Side-chain replacements in a minibinder against a YlxR domain-containing protein

The target was a YlxR domain-containing protein from Corynebacterium, and the sequence used may represent one domain of it. The site consisted of a helix near the C-terminus, bearing several hydrophobic side chains, together with residues from earlier in the chain.

Target sequence: MTRLRTCIATRKRLPDTELLRVVADTDGRIIPDPGRRLPGRGAWITPDLAAYELAEKRRAFARALRLSAPVDTGQVREYISKTFEIVRKTEH

The binder was a helical miniprotein of 82 residues.

Starting sequence: PSIKEIIIRLLEEQIKASKEGKDKEFNKAKNELIKVLKKHKKTGISESLRKKILEIHEKNIVPFMVMLTLVLKKILEKAKKQ

This is the structural model for those sequences.
Amino acid sequence: MTRLRTCIATRKRLPDTELLRVVADTDGRIIPDPGRRLPGRGAWITPDLAAYELAEKRRAFARALRLSAPVDTGQVREYISKTFEIVRKTEH
Amino acid sequence: PSIKEIIIRLLEEQIKASKEGKDKEFNKAKNELIKVLKKHKKTGISESLRKKILEIHEKNIVPFMVMLTLVLKKILEKAKKQ
Repeated sequence: MTRLRTCIATRKRLPDTELLRVVADTDGRIIPDPGRRLPGRGAWITPDLAAYELAEKRRAFARALRLSAPVDTGQVREYISKTFEIVRKTEH
Repeated sequence: PSIKEIIIRLLEEQIKASKEGKDKEFNKAKNELIKVLKKHKKTGISESLRKKILEIHEKNIVPFMVMLTLVLKKILEKAKKQ
């Protein structure tokens, strides 16, 4: 049975099969966890750049992961961007 | 239904099965989609899109389901525009 989770960017409740799990490491880096294997508190985000940018603008990563220090979300952006590159190459 | 319509239906089935966590149904639609794409000379979609669908599924270039589903959704949009 698929669990519903709230996207930190859009605040929509979505099946977790539609969301990318992310976790924080000890250095305040936010790590994409598409395999759902990393330990610790997770946050869930729609895996597109619009949602990423909205979450970044709203500082939603830090809030959802209960971090008071600055966070580095670059790995999440890079992971999502690589997916767009795959799709972009199917254009004409 | 046309071959293009069959391809669109199979992509929609994969996306629905992924959202519901139904691995057997996802793979059944995947295998049928591969067969349809290889069987027909005129699919109603571009050759580049046909080859990309086959590459994604046969070479497992998007190994995690959540990202694969995103890619399939964008592929579906492109197929509907052709």

All structures and binding changes described here were predicted by computation, and none was observed experimentally. Each trial made one replacement in the best design so far and was judged against that design. The starting binder could not be placed on the target with confidence.

Trial 1 made the replacement F64I in a binder loop, and the calculation disfavored it. Isoleucine kept the position hydrophobic while exchanging an aromatic ring for a smaller, branched group. Neither version had a reliable pose, so no contact could account for the difference.

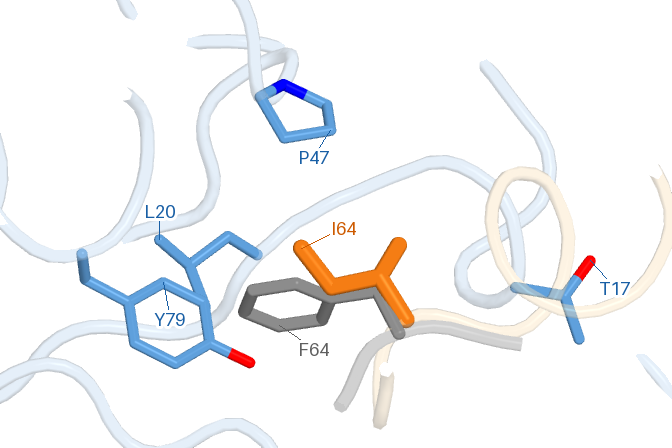
F64I near target T17, L20, P47 and Y79, with the old binder laid onto the new pose, the old side chain in gray, the new one in orange and target residues in blue. In every panel, a dashed line is a polar contact in that particular model; the text counts only contacts that most of the models share.

In trial 2, K78Q in the binder's fourth helix was also disfavored. A positive charge gave way to a neutral amide, but the binder's placement remained uncertain and offered no structural explanation.

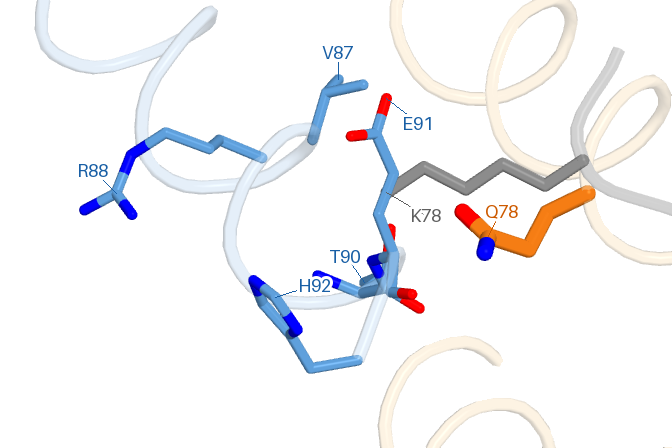
K78Q in the binder, with target V87, R88, T90, E91 and H92.

Trial 3 introduced K19D into the binder's first helix, and the modelled interface deteriorated. This replacement shortened the side chain and reversed its charge. Without a trustworthy pose, neither change could be tied to a partner on the target.

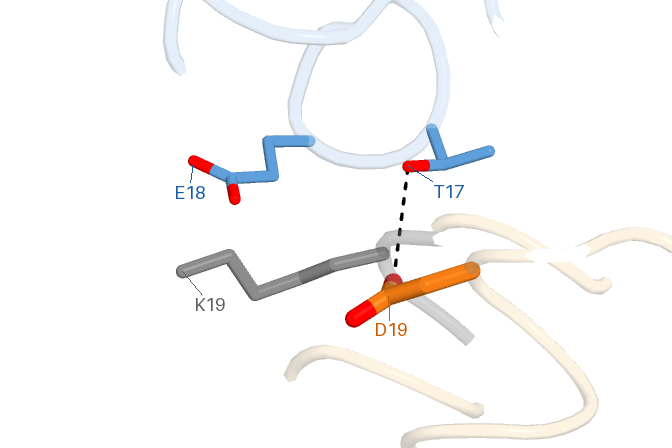
K19D in the binder, beside target T17 and E18.

The calculation disfavored F64P in trial 4. Proline restricts the backbone and can stiffen a loop, but it left this binder without a well-defined position on the target.

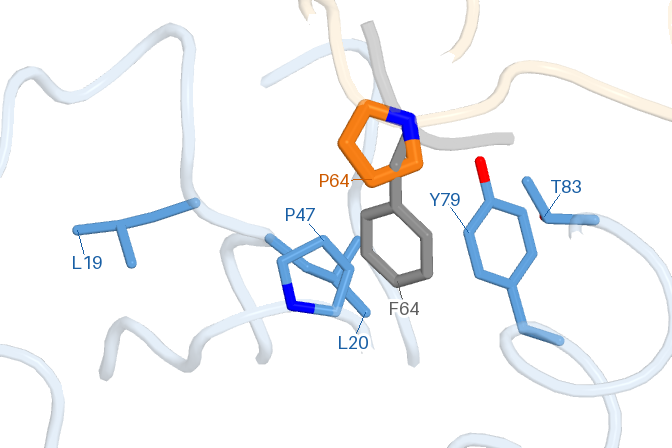
F64P, with the old binder laid onto the new pose, near target L19, L20, P47, Y79 and T83.

With K19N, in trial 5, the modelled interface again deteriorated. Asparagine is about the size of aspartate but neutral, so an added negative charge could not explain both results at this position. The pose was still unresolved, and the starting sequence remained the best design so far.

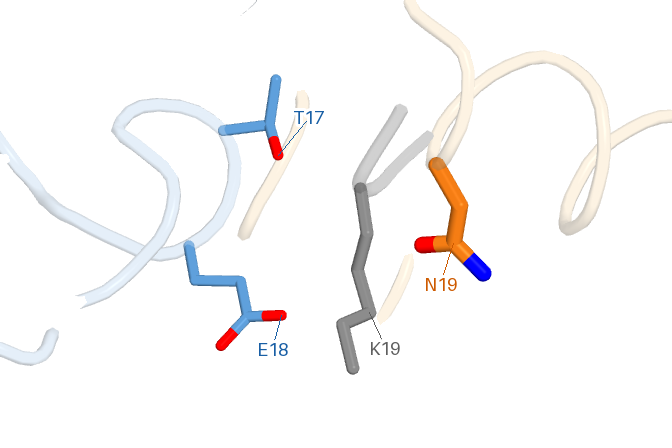
K19N in the binder, beside target T17 and E18.

Trial 6 tested F64D, which was favored by the calculation. The binder now took a definite pose, in which its D64 lay against target P34 and Y79 and formed a hydrogen bond to Y79. A carboxylate can accept a hydrogen bond from a tyrosine hydroxyl, as the side chains of phenylalanine, isoleucine and proline cannot. This directional interaction probably helped to locate the loop on the target. F64D was carried forward.

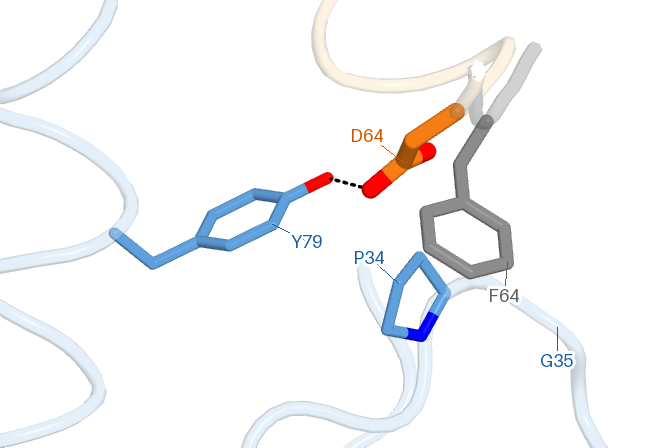
F64D in the binder, with target P34, G35 and Y79.

In trial 7, D64E caused the modelled interface to deteriorate. Glutamate touched target P34 and G35 but no longer engaged Y79, and the pose shifted. Binder V62 lost its contact with target I86, while binder M67 lost both its backbone hydrogen bond to target Y79 and its packing against K82. Since the charge was unchanged, the extra methylene group seems to have put the carboxylate out of register with the tyrosine. Aspartate was retained.

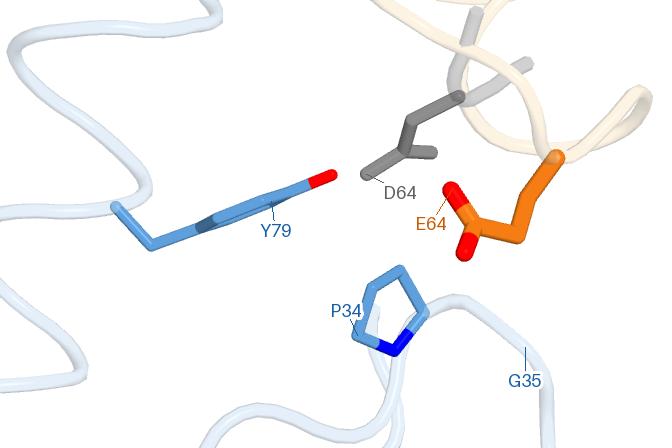
D64E in the binder, with target P34, G35 and Y79.

The modelled interface improved in trial 8 with K74L, in the binder's fourth helix. Lysine and leucine both rested against target T83, F84 and V87, so the difference probably lay in the chemistry of the contact. Lysine can offer its hydrocarbon stem to such a largely nonpolar patch, but it brings a charge that prefers water. Leucine covered the same residues without that cost. K74L joined F64D in the best design so far.

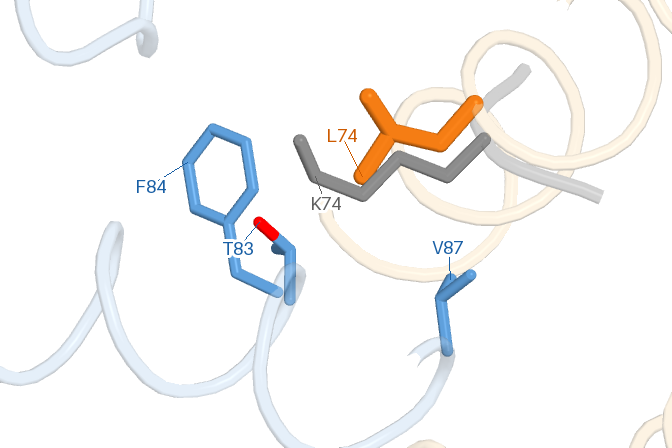
K74L in the binder, with target T83, F84 and V87.

Trial 9, K59E in a binder loop, left the modelled interface essentially unchanged. Neither side chain made lasting contact with the target, which may explain why even a charge reversal mattered so little. The replacement was not kept.

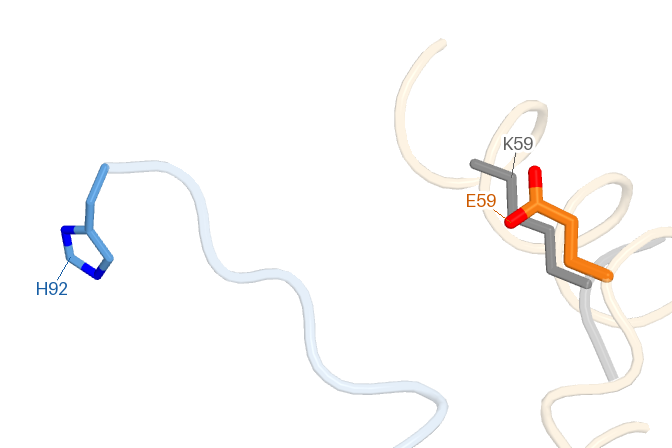
K59E in the binder, with target H92.

Trial 10 placed E55Y in the binder's third helix and was disfavored by the calculation. Binder E55 had touched target E91, bringing like charges close together, so its removal might have been expected to help. Tyrosine, however, found no stable partner, and binder K52 lost its packing against target I86. The lost contacts apparently outweighed any relief of repulsion, and E55 stayed.

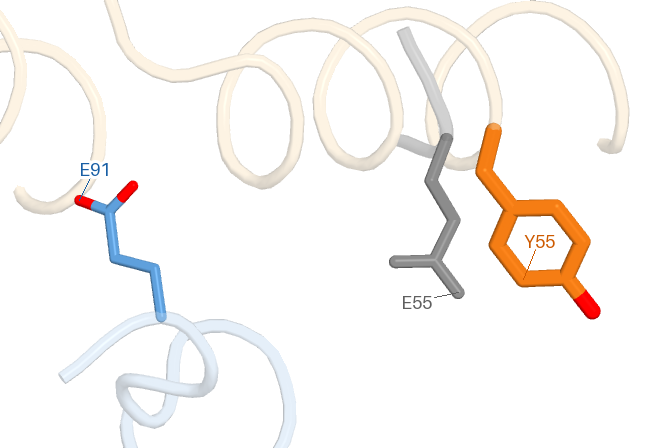
E55Y in the binder, with target E91.

With L74V, in trial 11, the modelled interface deteriorated sharply. Valine still met target F84 and V87 but no longer reached T83, which both leucine and lysine had touched. Hydrophobic character alone was thus insufficient, and the position appeared to need length as well. Valine also branches close to the backbone and suits a helix less well, which may have added to the penalty. Leucine was retained.

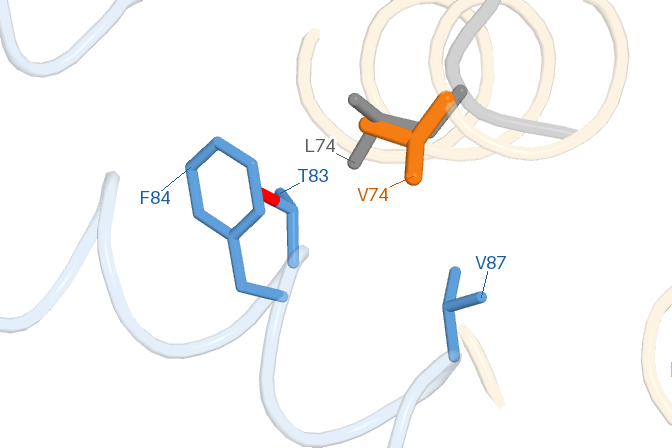
L74V in the binder, with target T83, F84 and V87.

The calculation was indifferent to E13K in trial 12. This position in the binder's first helix had no persistent contact with the target before or after the replacement, so its charge presumably had little bearing on the interface. The best design so far kept E13.

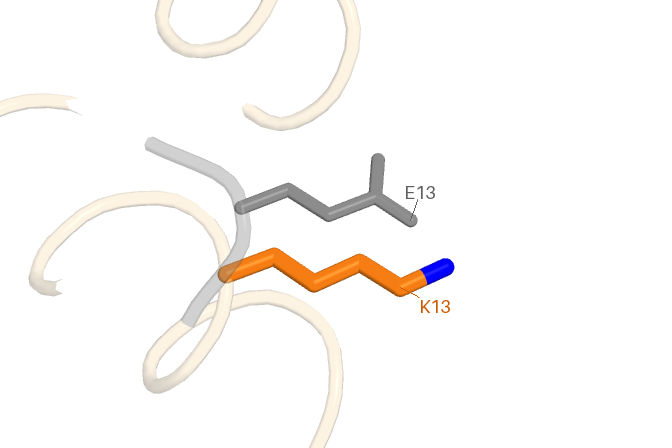
E13K in the binder, with no target residue close enough to be drawn.

Trial 13 made the loop replacement V62Y, which was strongly disfavored. Binder V62 had nestled against target I86, whereas the tyrosine variant could no longer be positioned reliably. A large ring may not have fitted where a compact aliphatic group had sat, although the uncertain pose left this untested. Valine stayed in place.

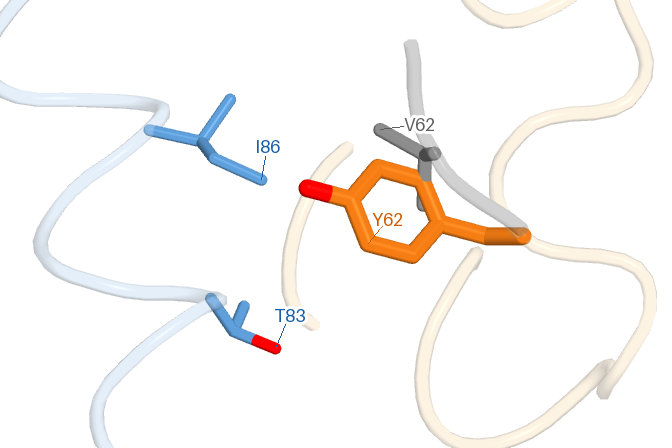
V62Y in the binder, with target T83 and I86.

In trial 14, K52E in the binder's third helix brought a large deterioration of the modelled interface. Lysine had formed hydrogen bonds to the backbone of target I86 and K89 and had lain against I86 and V87. Glutamate kept the V87 contact but otherwise turned to target T90, touching it and forming a hydrogen bond. Binder V71 and L74 also lost contact with target T83. Backbone carbonyl groups need a hydrogen-bond donor, which a carboxylate cannot supply, and losing that attachment may have disturbed the packing of the fourth helix. K52E was discarded.

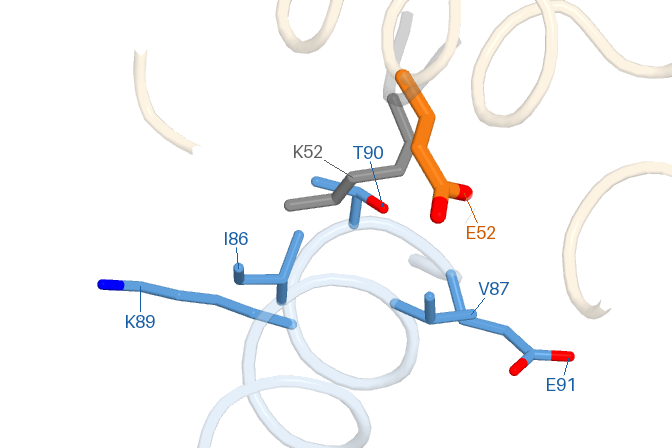
K52E in the binder, with target I86, V87, K89, T90 and E91.

The calculation strongly disfavored D64R in trial 15. Aspartate had engaged target P34 and Y79, but with arginine no dependable pose remained. Arginine is long, positively charged and a hydrogen-bond donor. Taken with the other variants at binder position 64, the result suggested a need for a short acceptor, and D64 was kept.

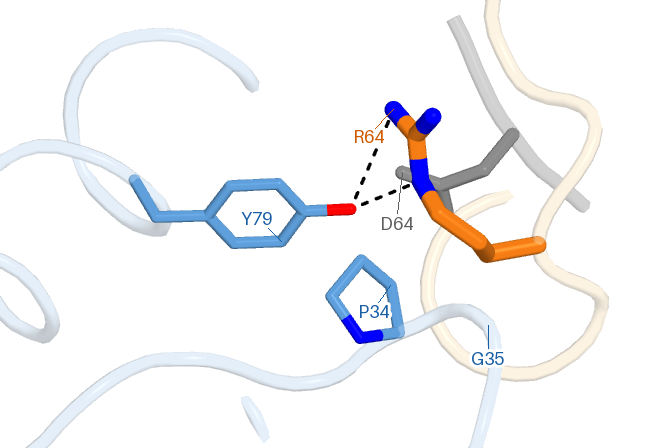
D64R in the binder, with target P34, G35 and Y79.

Trial 16 tested K52N, which was neither favored nor disfavored. Asparagine formed hydrogen bonds to the backbone of target I86 and R88, and it leaned on R88 in place of I86 and V87. Target R88 also gained a salt bridge with binder E55 and a backbone hydrogen bond from binder K78. Like lysine and unlike glutamate, asparagine can donate hydrogen bonds, so this ability may have mattered more than positive charge, though the new contacts could also have compensated. With no clear gain, K52 remained.

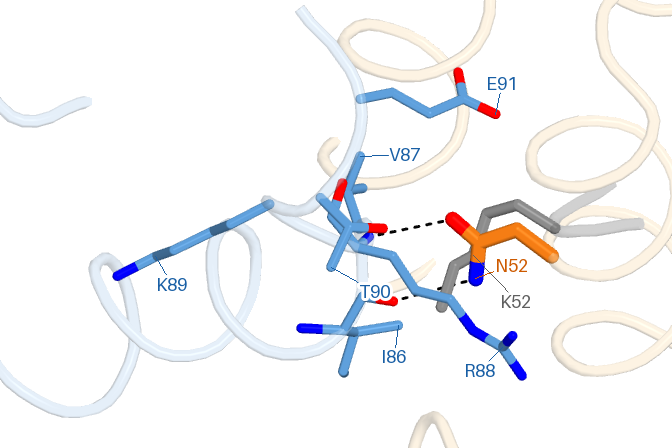
K52N in the binder, with target residues I86 through E91.

In trial 17, L70Q in the binder's fourth helix improved the modelled interface. Glutamine contacted target P47 and T83, just as leucine had. Elsewhere, binder V66 gained packing against target L20, and binder K52 lost its packing against target I86. A polar amide may have suited the neighborhood of the threonine, or the helix may have settled more favorably, but the contacts did not establish the cause. L70Q was carried forward with F64D and K74L.

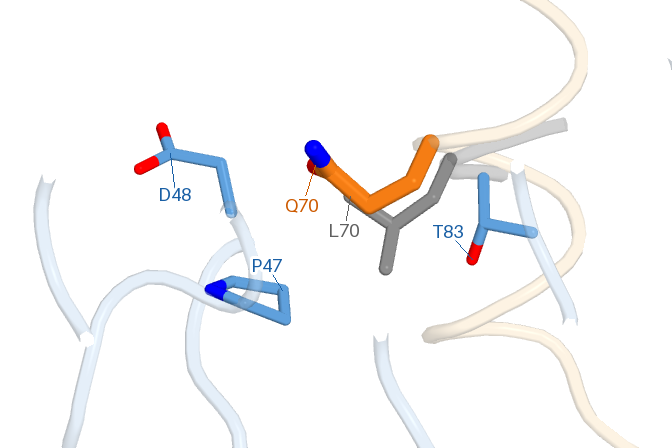
L70Q in the binder, with target P47, D48 and T83.

The modelled interface held about steady with M67Q in trial 18. Glutamine preserved the hydrogen bond from the binder backbone to target Y79, as well as the packing against Y79 and K82. Its side chain added a hydrogen bond to the backbone of Y79, while binder V66 lost contact with that tyrosine. Gain and loss may have cancelled, and methionine was retained.

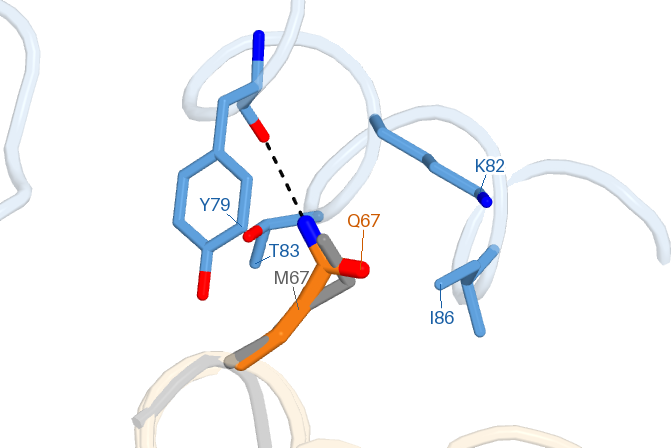
M67Q in the binder, with target Y79, K82, T83 and I86.

Trial 19, M67G, was disfavored by the calculation. The backbone hydrogen bond to target Y79 survived, but glycine had no side chain to lay against Y79 and K82. Binder V62, V66 and Q70 also lost their respective contacts with target I86, Y79 and P47. New contacts of binder I56 with target I86 and of binder V71 with target V87 did not make up the difference. Since methionine and glutamine served about equally, the position seemed to need a side chain long enough to pack, and glycine may also have loosened the helix. M67 stayed.

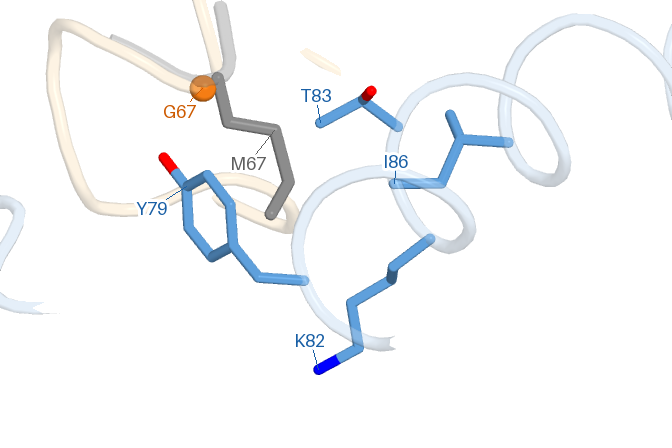
M67G in the binder, with target Y79, K82, T83 and I86.

The best design overall was that of trial 17, which carried F64D, L70Q and K74L. The calculation strongly favored it over the starting design, and its interface was predicted with confidence.

Final sequence: PSIKEIIIRLLEEQIKASKEGKDKEFNKAKNELIKVLKKHKKTGISESLRKKILEIHEKNIVPDMVMLTQVLKLILEKAKKQ

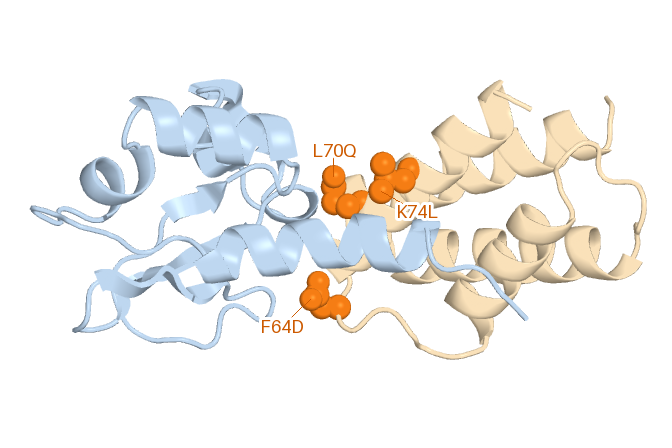
The whole final complex, with the target in pale blue, the binder in pale orange and the side chains that differ from the start as orange spheres.

The predictions favored a binder whose fourth helix and preceding loop covered the target helix from Y79 to V87. In the loop, they preferred a short hydrogen-bond acceptor, aspartate, at position 64 beside target P34 and Y79, and a compact valine at 62 against target I86. In the helix, they preferred leucine at 74 to span target T83, F84 and V87, glutamine at 70 beside P47 and T83, and methionine or glutamine at 67 against Y79 and K82. Binder position 52 was best served by a donor to the target backbone, either lysine or asparagine.

Binder V66, V71 and I75 supplied further nonpolar contacts but were never varied. Binder K19 met target T17 and E18, and binder K78 met target V87, although replacements of these lysines were tested, and disfavored, only while the pose was uncertain. Charge reversals at binder positions 13 and 59 made little difference. The predictions argued against hydrophobic or longer side chains at 64, a bulky ring at 62, a carboxylate at 52, tyrosine at 55, and shortening to valine at 74 or glycine at 67.